Minibinder mutations against cleavage and polyadenylation specificity factor subunit 5

The target is cleavage and polyadenylation specificity factor subunit 5 from Trichosporonaceae, possibly a single domain of it.

Target sequence: MHRLQEQYEETGMRRSVDAVIVCHDHGFPCVLTLQVANDFFKLPGGYLDPSEDDEAGMIRHLRELLNTAGKPASEQPQWEVRDLLSIWWRPNFDGFFYPYKPAHITIPKERKKIFLVTVPPVCIGVPLNMKLLAIPIHEFYDNTQRYGPQLSAIPHLLSR

Starting binder: SEEEEAREVVAIAREALEVQGFDPADFEPEIQPVPAGDKKAWEVNFRRIAGGTDLQVNVTRDPEDPEDQEILVGMRIDPADSQ

Here is the predicted structure of the unmutated complex.
């Protein structure tokens, strides 16, 4: 929270990007999800540098977080940003994200874009301090208590 | 020996699966060494016996410091329904 406020004073609204990556397990469509410290689930992603293009930054984070260790660049996952699924806004430094920009807020403190991302078949690994999960899309439906509002919105966003 | 080292690496990889919440008994391992410059590295491919998503564990060791090793646990990502 202190760090967001300091960054806001220096470079303005923080921008972040997350990826919805669909894969299949036992014929069921799934979303590639990360779990850190047995705590909460999140999409792969991160913060953008101040001048960074949204889609370029999306791919940069995927290359950093999800890669095939020991393989040359030509064999690394070929990420493609396909569509913008949703935009979420943080109006206050210590508040929640909302799927809309409140009318009385002129400049939110953070904006998050959630993209649909695809990749050809590949093996991807993460360090032991994280877990890489393939969660069936139907598991998110009507389940904000377990997954939060952003992940729980995914089934609706993909059906459009 | 290389055989002893391979068995040790497979054991490390099975333990890594357990840390990630998988049961190693559900998988059949296959190990192969992979290029890593001046380090030693292995891919341990875990084929799921009942079918489904295969896993891969990558182990990298520095020969000059064998206790300092990197371990990644991954899965095969298949975006298309192959039905």
């Amino acid at each position: 929270m202190h760090r967001l406020q300091e960054q806001y004073e220096e470079t303005g609204m923080r921008r972040s990007v997350d990826a919805v990556i669909v894969c299949h397990d036992h014929g069921f469509p799934c979303v590639l999800t990360l779990q850190v410290a047995n705590d909460f689930f999140k999409l792969p992603g991160g913060y953008l540098d101040p001048s960074e293009d949204d889609e370029a930054g999306m791919i940069r984070h995927l290359r950093e977080l999800l890669n095939t260790a020991g393989k040359p660049a030509s064999e690394q996952p070929q990420w493609e940003v396909r569509d913008l699924l949703s935009i979420w806004w943080r109006p206050n430094f210590d508040g929640f994200f909302y799927p809309y920009k409140p009318a009385h807020i002129t400049i939110p403190k953070e904006r998050k874009k959630i993209f649909l991302v695809t990749v050809p078949p590949v093996c991807i690994g993460v360090p032991l301090n994280m877990k890489l999960l393939a969660i069936p899309i139907h598991e998110f439906y009507d389940n904000t208590q377990r997954y939060g509002p952003q992940l729980s919105a995914i089934p609706h966003l993909l059906s459009r | 020996s290389e055989e002893e080292e391979a068995r040790e690496v497979v054991a490390i990889a099975r333990e890594a699966l357990e840390v990630q919440g998988f049961d190693p008994a559900d998988f059949e391992p296959e190990i192969q060494p992979v290029p890593a410059g001046d380090k030693k590295a292995w891919e341990v491919n875990f084929r799921r016996i009942a079918g489904g998503t295969d896993l891969q564990v990558n182990v990298t060791r520095d020969p000059e410091d064998p206790e300092d090793q990197e371990i990644l646990v991954g899965m095969r990502i298949d975006p298309a329904d192959s039905q």

All structures and binding outcomes here are computed predictions, not measurements.

The first mutant is L72K+D78P, with the starting binder as the template. Binder strand residue Leu72 rests against target Ala69, Val126 and Pro127, while loop residue Asp78 grazes target Cys23, His24 and Pro121. Taken together, the mutations appear to strongly disfavor binding, and no reliable complex is predicted. A charge in a nonpolar patch or a proline's backbone restriction could be responsible.

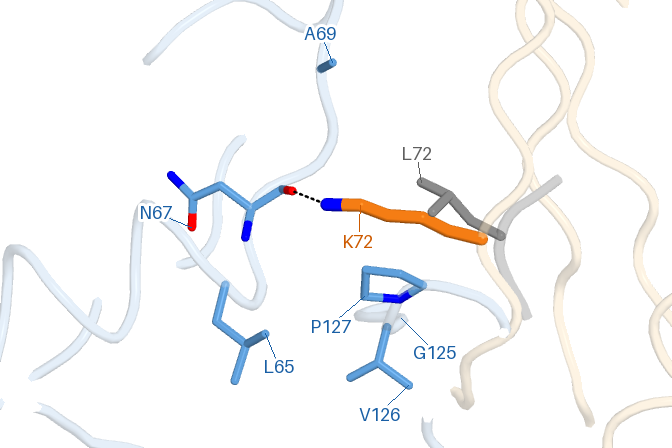
L72K near target Ala69, Val126 and Pro127, with the old side chain gray, the new one orange and target residues blue. Only one of the repeated predictions is pictured each time, with dashes for its possible hydrogen bonds; some don't hold up in repeat predictions, and the text doesn't count them.

In R48K+I71Y+P79V, binder strand residues Arg48 and Ile71 respectively brush target His26 and lie against target Leu128. Loop residue Pro79 touches target Pro121 and hydrogen-bonds through its backbone to target His24. Following these mutations, the target is expected to be bound far worse than by the template. The binder's placement becomes uncertain, and no single mutation can be blamed.

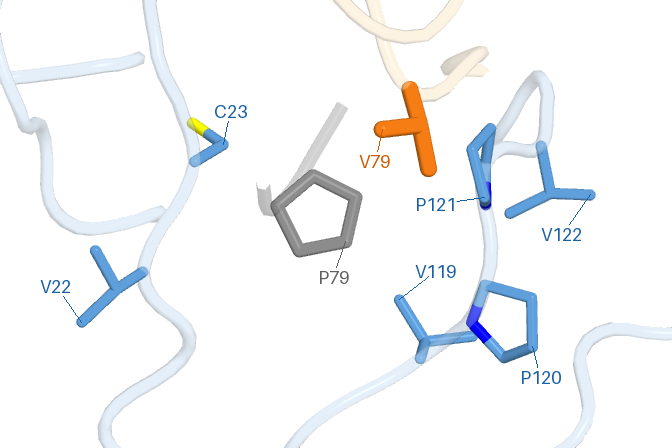
P79V overlaid on the template's pose, near target Val22, Cys23 and Pro121.

I71K alters only the binder isoleucine beside target Leu128. With this mutation, the binder ends up binding far worse in the prediction. No dependable pose emerges, suggesting that this nonpolar contact matters and that charged lysine replaces it poorly.

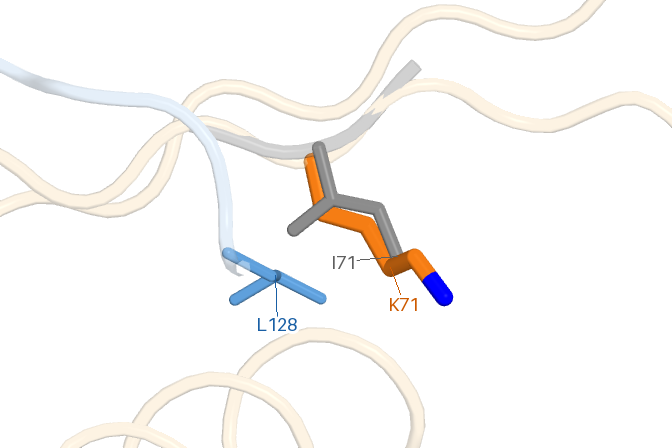
I71K overlaid on the template's pose, beside target Leu128.

Q56W replaces a binder strand glutamine that touches target Cys123. Taken on its own, it appears to favor predicted binding, and the mutant becomes the template. Trp56 reaches across target Cys123, Ile124 and Gly125, and binder Leu72 gains contact with target Asn67. The broad ring probably covers strand surface left open by glycine's lack of a side chain.

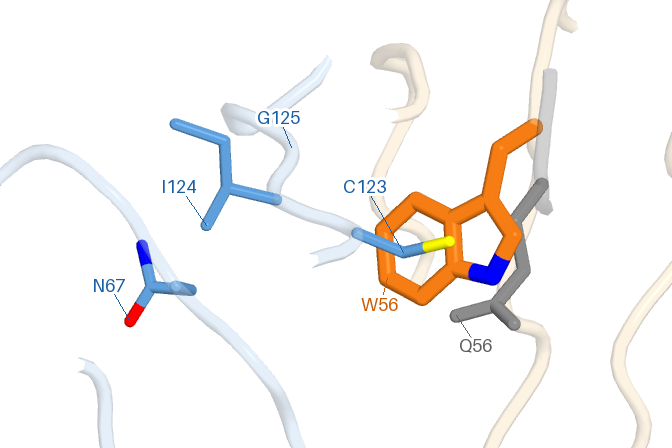
Q56W with target Asn67, Cys123, Ile124 and Gly125.

Next is Q20M+I77E+D81E. Binder helix residue Gln20 hydrogen-bonds to the backbone of target Leu128 and Met130 and also engages Lys131. Binder strand residue Ile77 pairs its backbone with target Val122 and nestles against Leu32 and Ile124, while loop residue Asp81 skims target His24. Following these mutations, the target is predicted to be bound much worse, with no settled pose. Methionine cannot reproduce glutamine's hydrogen bonds, and glutamate brings charge to a hydrophobic site, so either might explain it.

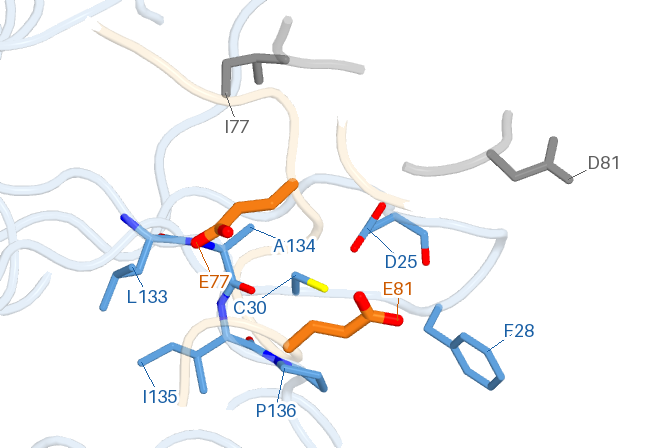
I77E and D81E overlaid on the template's pose, with target Asp25, Phe28, Leu133 and Ala134.

In V73Y+D78R+D81H, binder strand residue Val73 shares a backbone hydrogen bond with target Val126. Binder Asp78 now does likewise with target His24, which Asp81 only brushes. As for this combination, the binder ends up with far weaker predicted binding and no trustworthy placement. Tyrosine may be too bulky, or the loss of two acidic loop residues may matter.

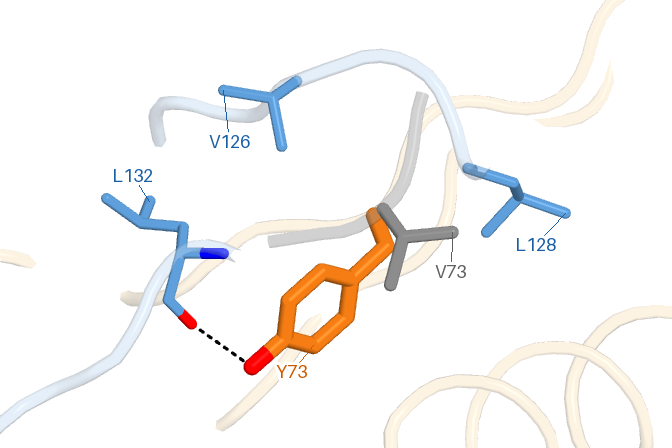
V73Y near target Val126, Leu128 and Leu132.

V73L changes only the binder valine paired with target Val126. In isolation, it appears to favor modelled binding and joins the template. Leu73 keeps the backbone bond and reaches target Leu128. Binder Ala16 also meets Leu128, and the backbone of binder Ala80 bonds to target His24. A slightly longer aliphatic side chain probably completes the hydrophobic cluster around Leu128.

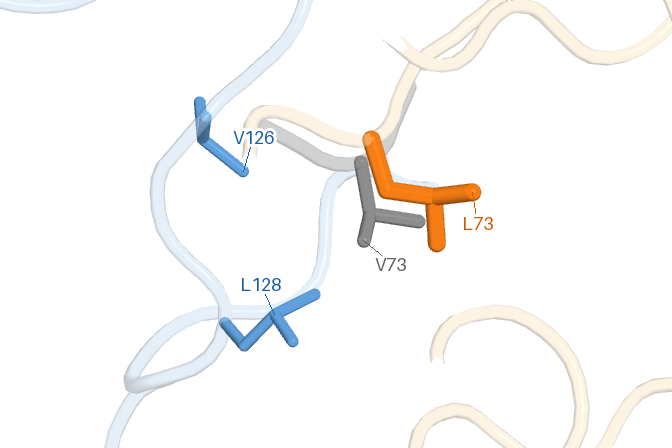
V73L with target Val126 and Leu128.

P35Q+T53K+Q83N alters three binder loop residues. Pro35 and Gln83 have no lasting target contact, while Thr53 hydrogen-bonds to target Asp25 through both backbone and side chain. Following these mutations, the target is expected to be bound better than by the template, and all three are kept. Gln35 grazes target Gly70 and Lys71, Lys53 lies against Asp25 without the former hydrogen bonds, and Asn83 stays free. Binder Ala80 loses its bond to His24. These contacts do not readily explain the gain.

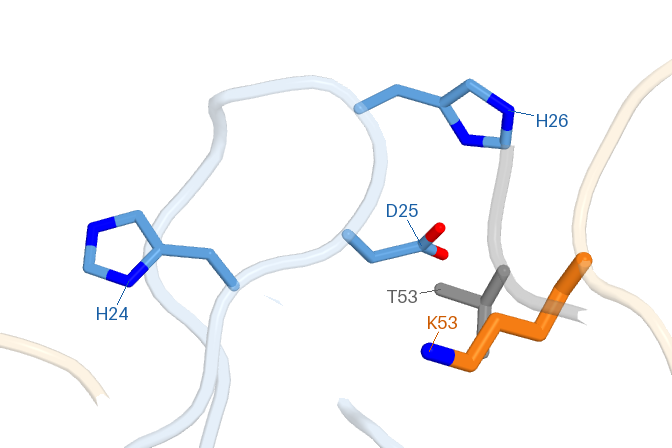
T53K with target His24, Asp25 and His26.

In M75E+I77L, binder strand residue Met75 pairs its backbone with target Ile124 and touches Leu132 and Leu133, while binder Ile77 sits against target Leu32 and Ile124. With this pair, the binder ends up binding much worse in the model, with no credible pose. Glutamate among leucines is the likelier cause, though the altered branching at position 77 could contribute.

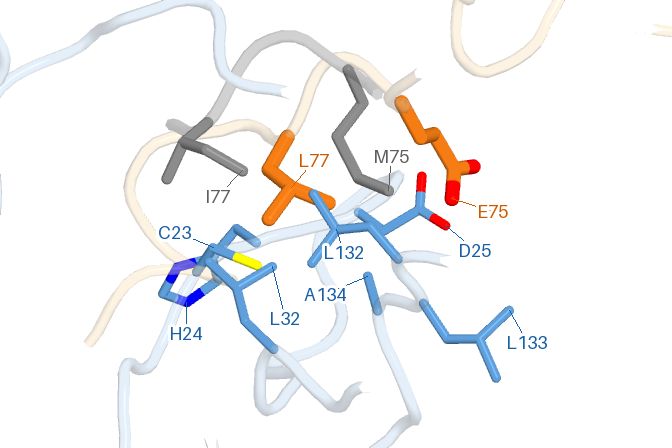
M75E and I77L overlaid on the template's pose, with target Leu32, Leu132 and Leu133.

G74L adds a side chain at the turn between two binder strand segments, where Gly74 lightly touches target Ile124, Gly125 and Leu132. Taken on its own, it appears to sharply disfavor binding, and the predicted arrangement becomes unreliable. There may be no room for leucine, or the backbone may need a shape that only glycine adopts easily.

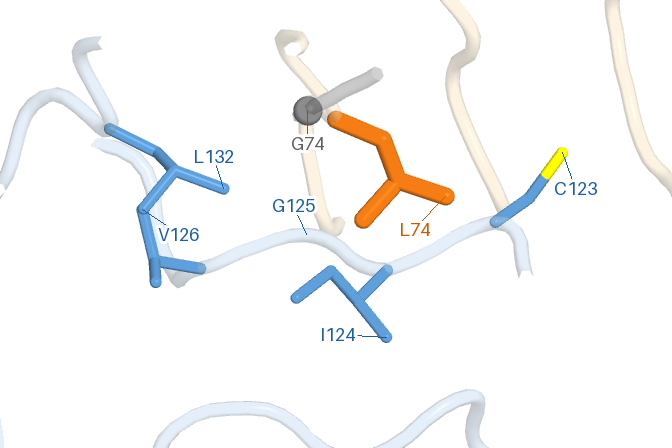
G74L overlaid on the template's pose, near target Ile124, Gly125 and Leu132.

A36I+E43P+G74Y changes that glycine along with binder loop residue Ala36, which touches target Gly70, and strand residue Glu43, which forms a salt bridge with target Lys71. Following these mutations, the target is predicted to be bound far worse, with no well-defined complex. The result fits a need for glycine at 74, but proline also removes the salt bridge and may disrupt its strand.

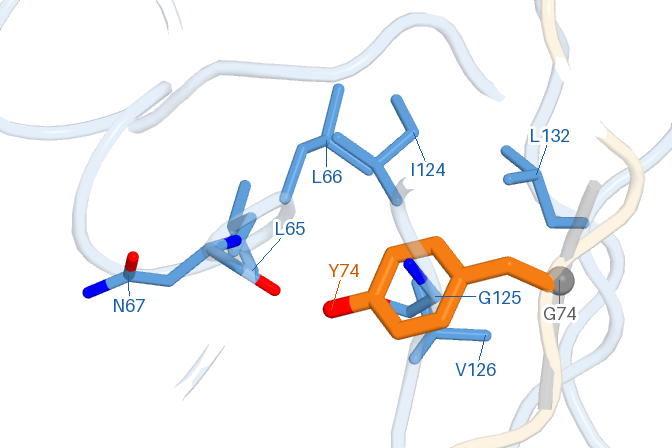
G74Y overlaid on the template's pose, near target Ile124, Gly125 and Val126.

K53Q replaces the binder lysine lying against target Asp25. As for this mutation, the binder ends up with about the same predicted binding, and the template keeps lysine. Gln53 also rests on Asp25, which suggests that positive charge is not essential here.

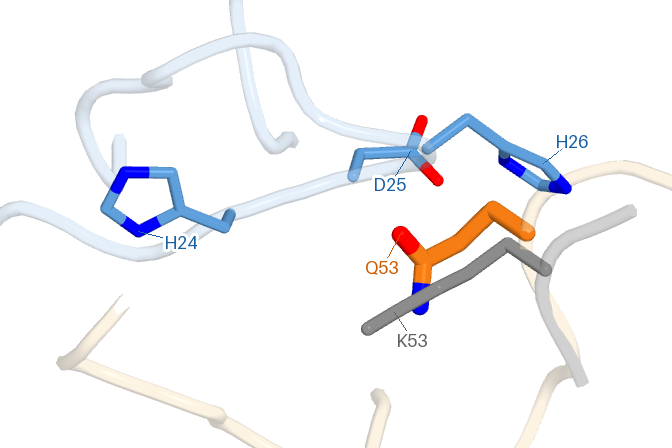
K53Q with target His24, Asp25 and His26.

E70W replaces a binder strand glutamate that only just reaches target Ala69. By itself, it appears to disfavor predicted binding heavily, leaving the binder's position in doubt. So slight a contact does not explain the loss, though a bulky ring might disturb the binder's own strand.

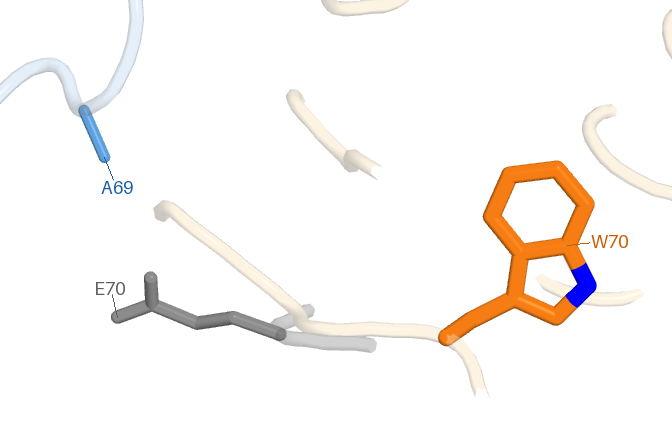
E70W overlaid on the template's pose, near target Ala69.

M75F+A80P changes the binder methionine beside target Leu132 and Leu133, plus a loop alanine with no persistent target contact. Following these mutations, the target is expected to be bound better, and both enter the template. Phe75 retains methionine's contacts and the backbone bond to target Ile124, and adds Leu32 and Ala134. Pro80 settles on target Val22 and Cys23. The aromatic ring may fill the hydrophobic patch more fully and proline may steady the loop, but their effects cannot be separated.

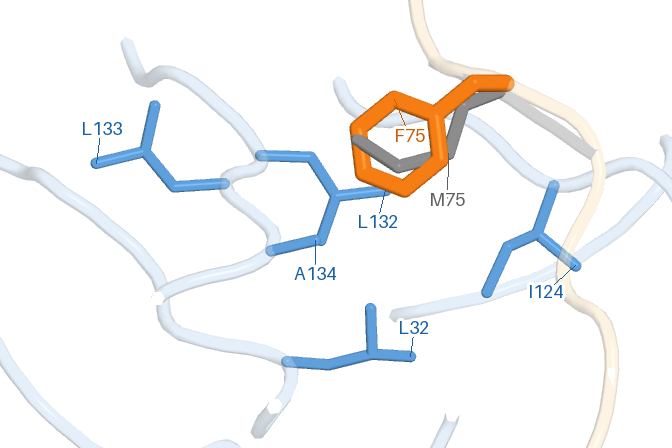
M75F with target Leu32, Ile124, Leu132, Leu133 and Ala134.

F75P replaces that binder phenylalanine, which covers the patch around target Leu32 and pairs with Ile124. With proline here, the binder ends up binding far worse in the prediction, and no convincing pose remains. Proline lacks both the reach and the backbone NH, so it probably undermines packing and strand pairing at once.

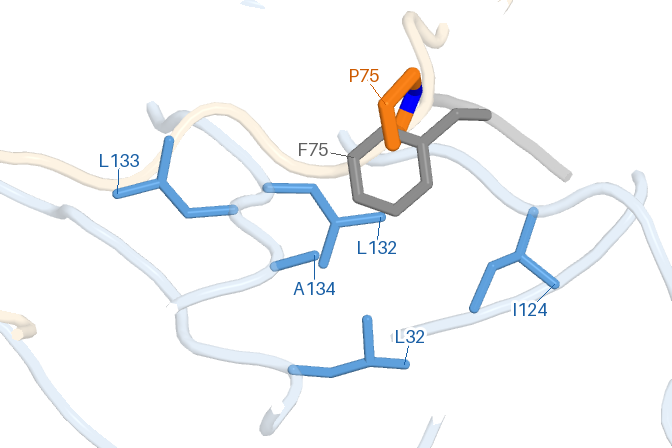
F75P overlaid on the template's pose, near target Leu32, Ile124 and Leu133.

I77K replaces the binder isoleucine that now contacts target Leu32, Val119 and Ile124 and pairs with Val122. Taken on its own, it appears to greatly disfavor binding, with no secure placement predicted. Burying a charge among these aliphatic residues is probably costly.

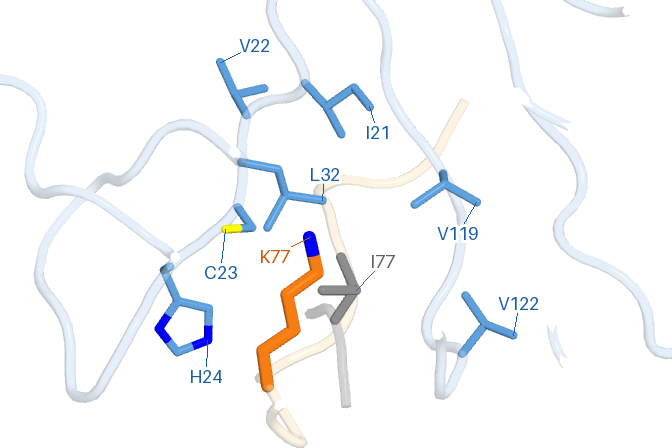
I77K overlaid on the template's pose, near target Leu32, Val119 and Val122.

The best design carries P35Q+T53K+Q56W+V73L+M75F+A80P+Q83N. It has a confidently modelled interface and is predicted to bind far better than the starting binder.

Final binder: SEEEEAREVVAIAREALEVQGFDPADFEPEIQPVQAGDKKAWEVNFRRIAGGKDLWVNVTRDPEDPEDQEILLGFRIDPPDSN

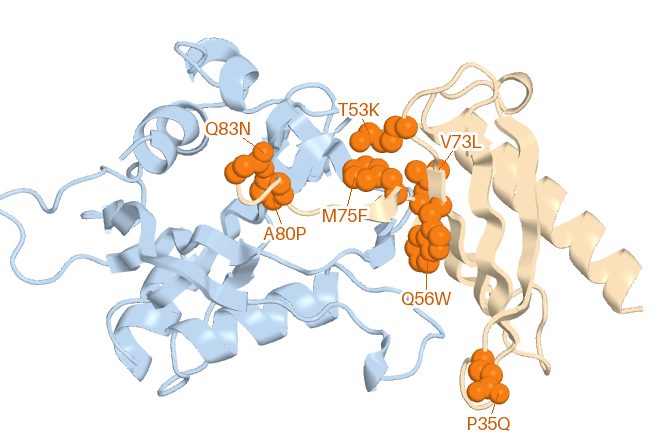
The final complex, with the target pale blue, the binder pale orange and side chains that differ from the start as orange spheres.

The predictions favor a binder whose residues 73, 75 and 77 pair through their backbones with target Val126, Ile124 and Val122, with hydrophobic side chains around that pairing. Binder Ile71 and Leu73 suit target Leu128, Leu72 lies against Val126 and Pro127, and Trp56 covers Cys123 to Gly125. Phe75 and Ile77 occupy the patch around target Leu32, with Pro80 nearby on Val22 and Cys23. The favored designs keep Gln20's hydrogen bonds to the target backbone and Glu43's salt bridge to target Lys71, though neither is tested alone. Binder position 53 accepts lysine or glutamine, even though lysine forms a salt bridge with target Asp25 in the final model.

The predictions argue most directly against lysine at binder positions 71 and 77, proline at 75, tryptophan at 70 and bulk in place of Gly74. Charge at 72 or 75 and tyrosine at 71 or 73 also look unfavorable, but that evidence comes only from combined mutations.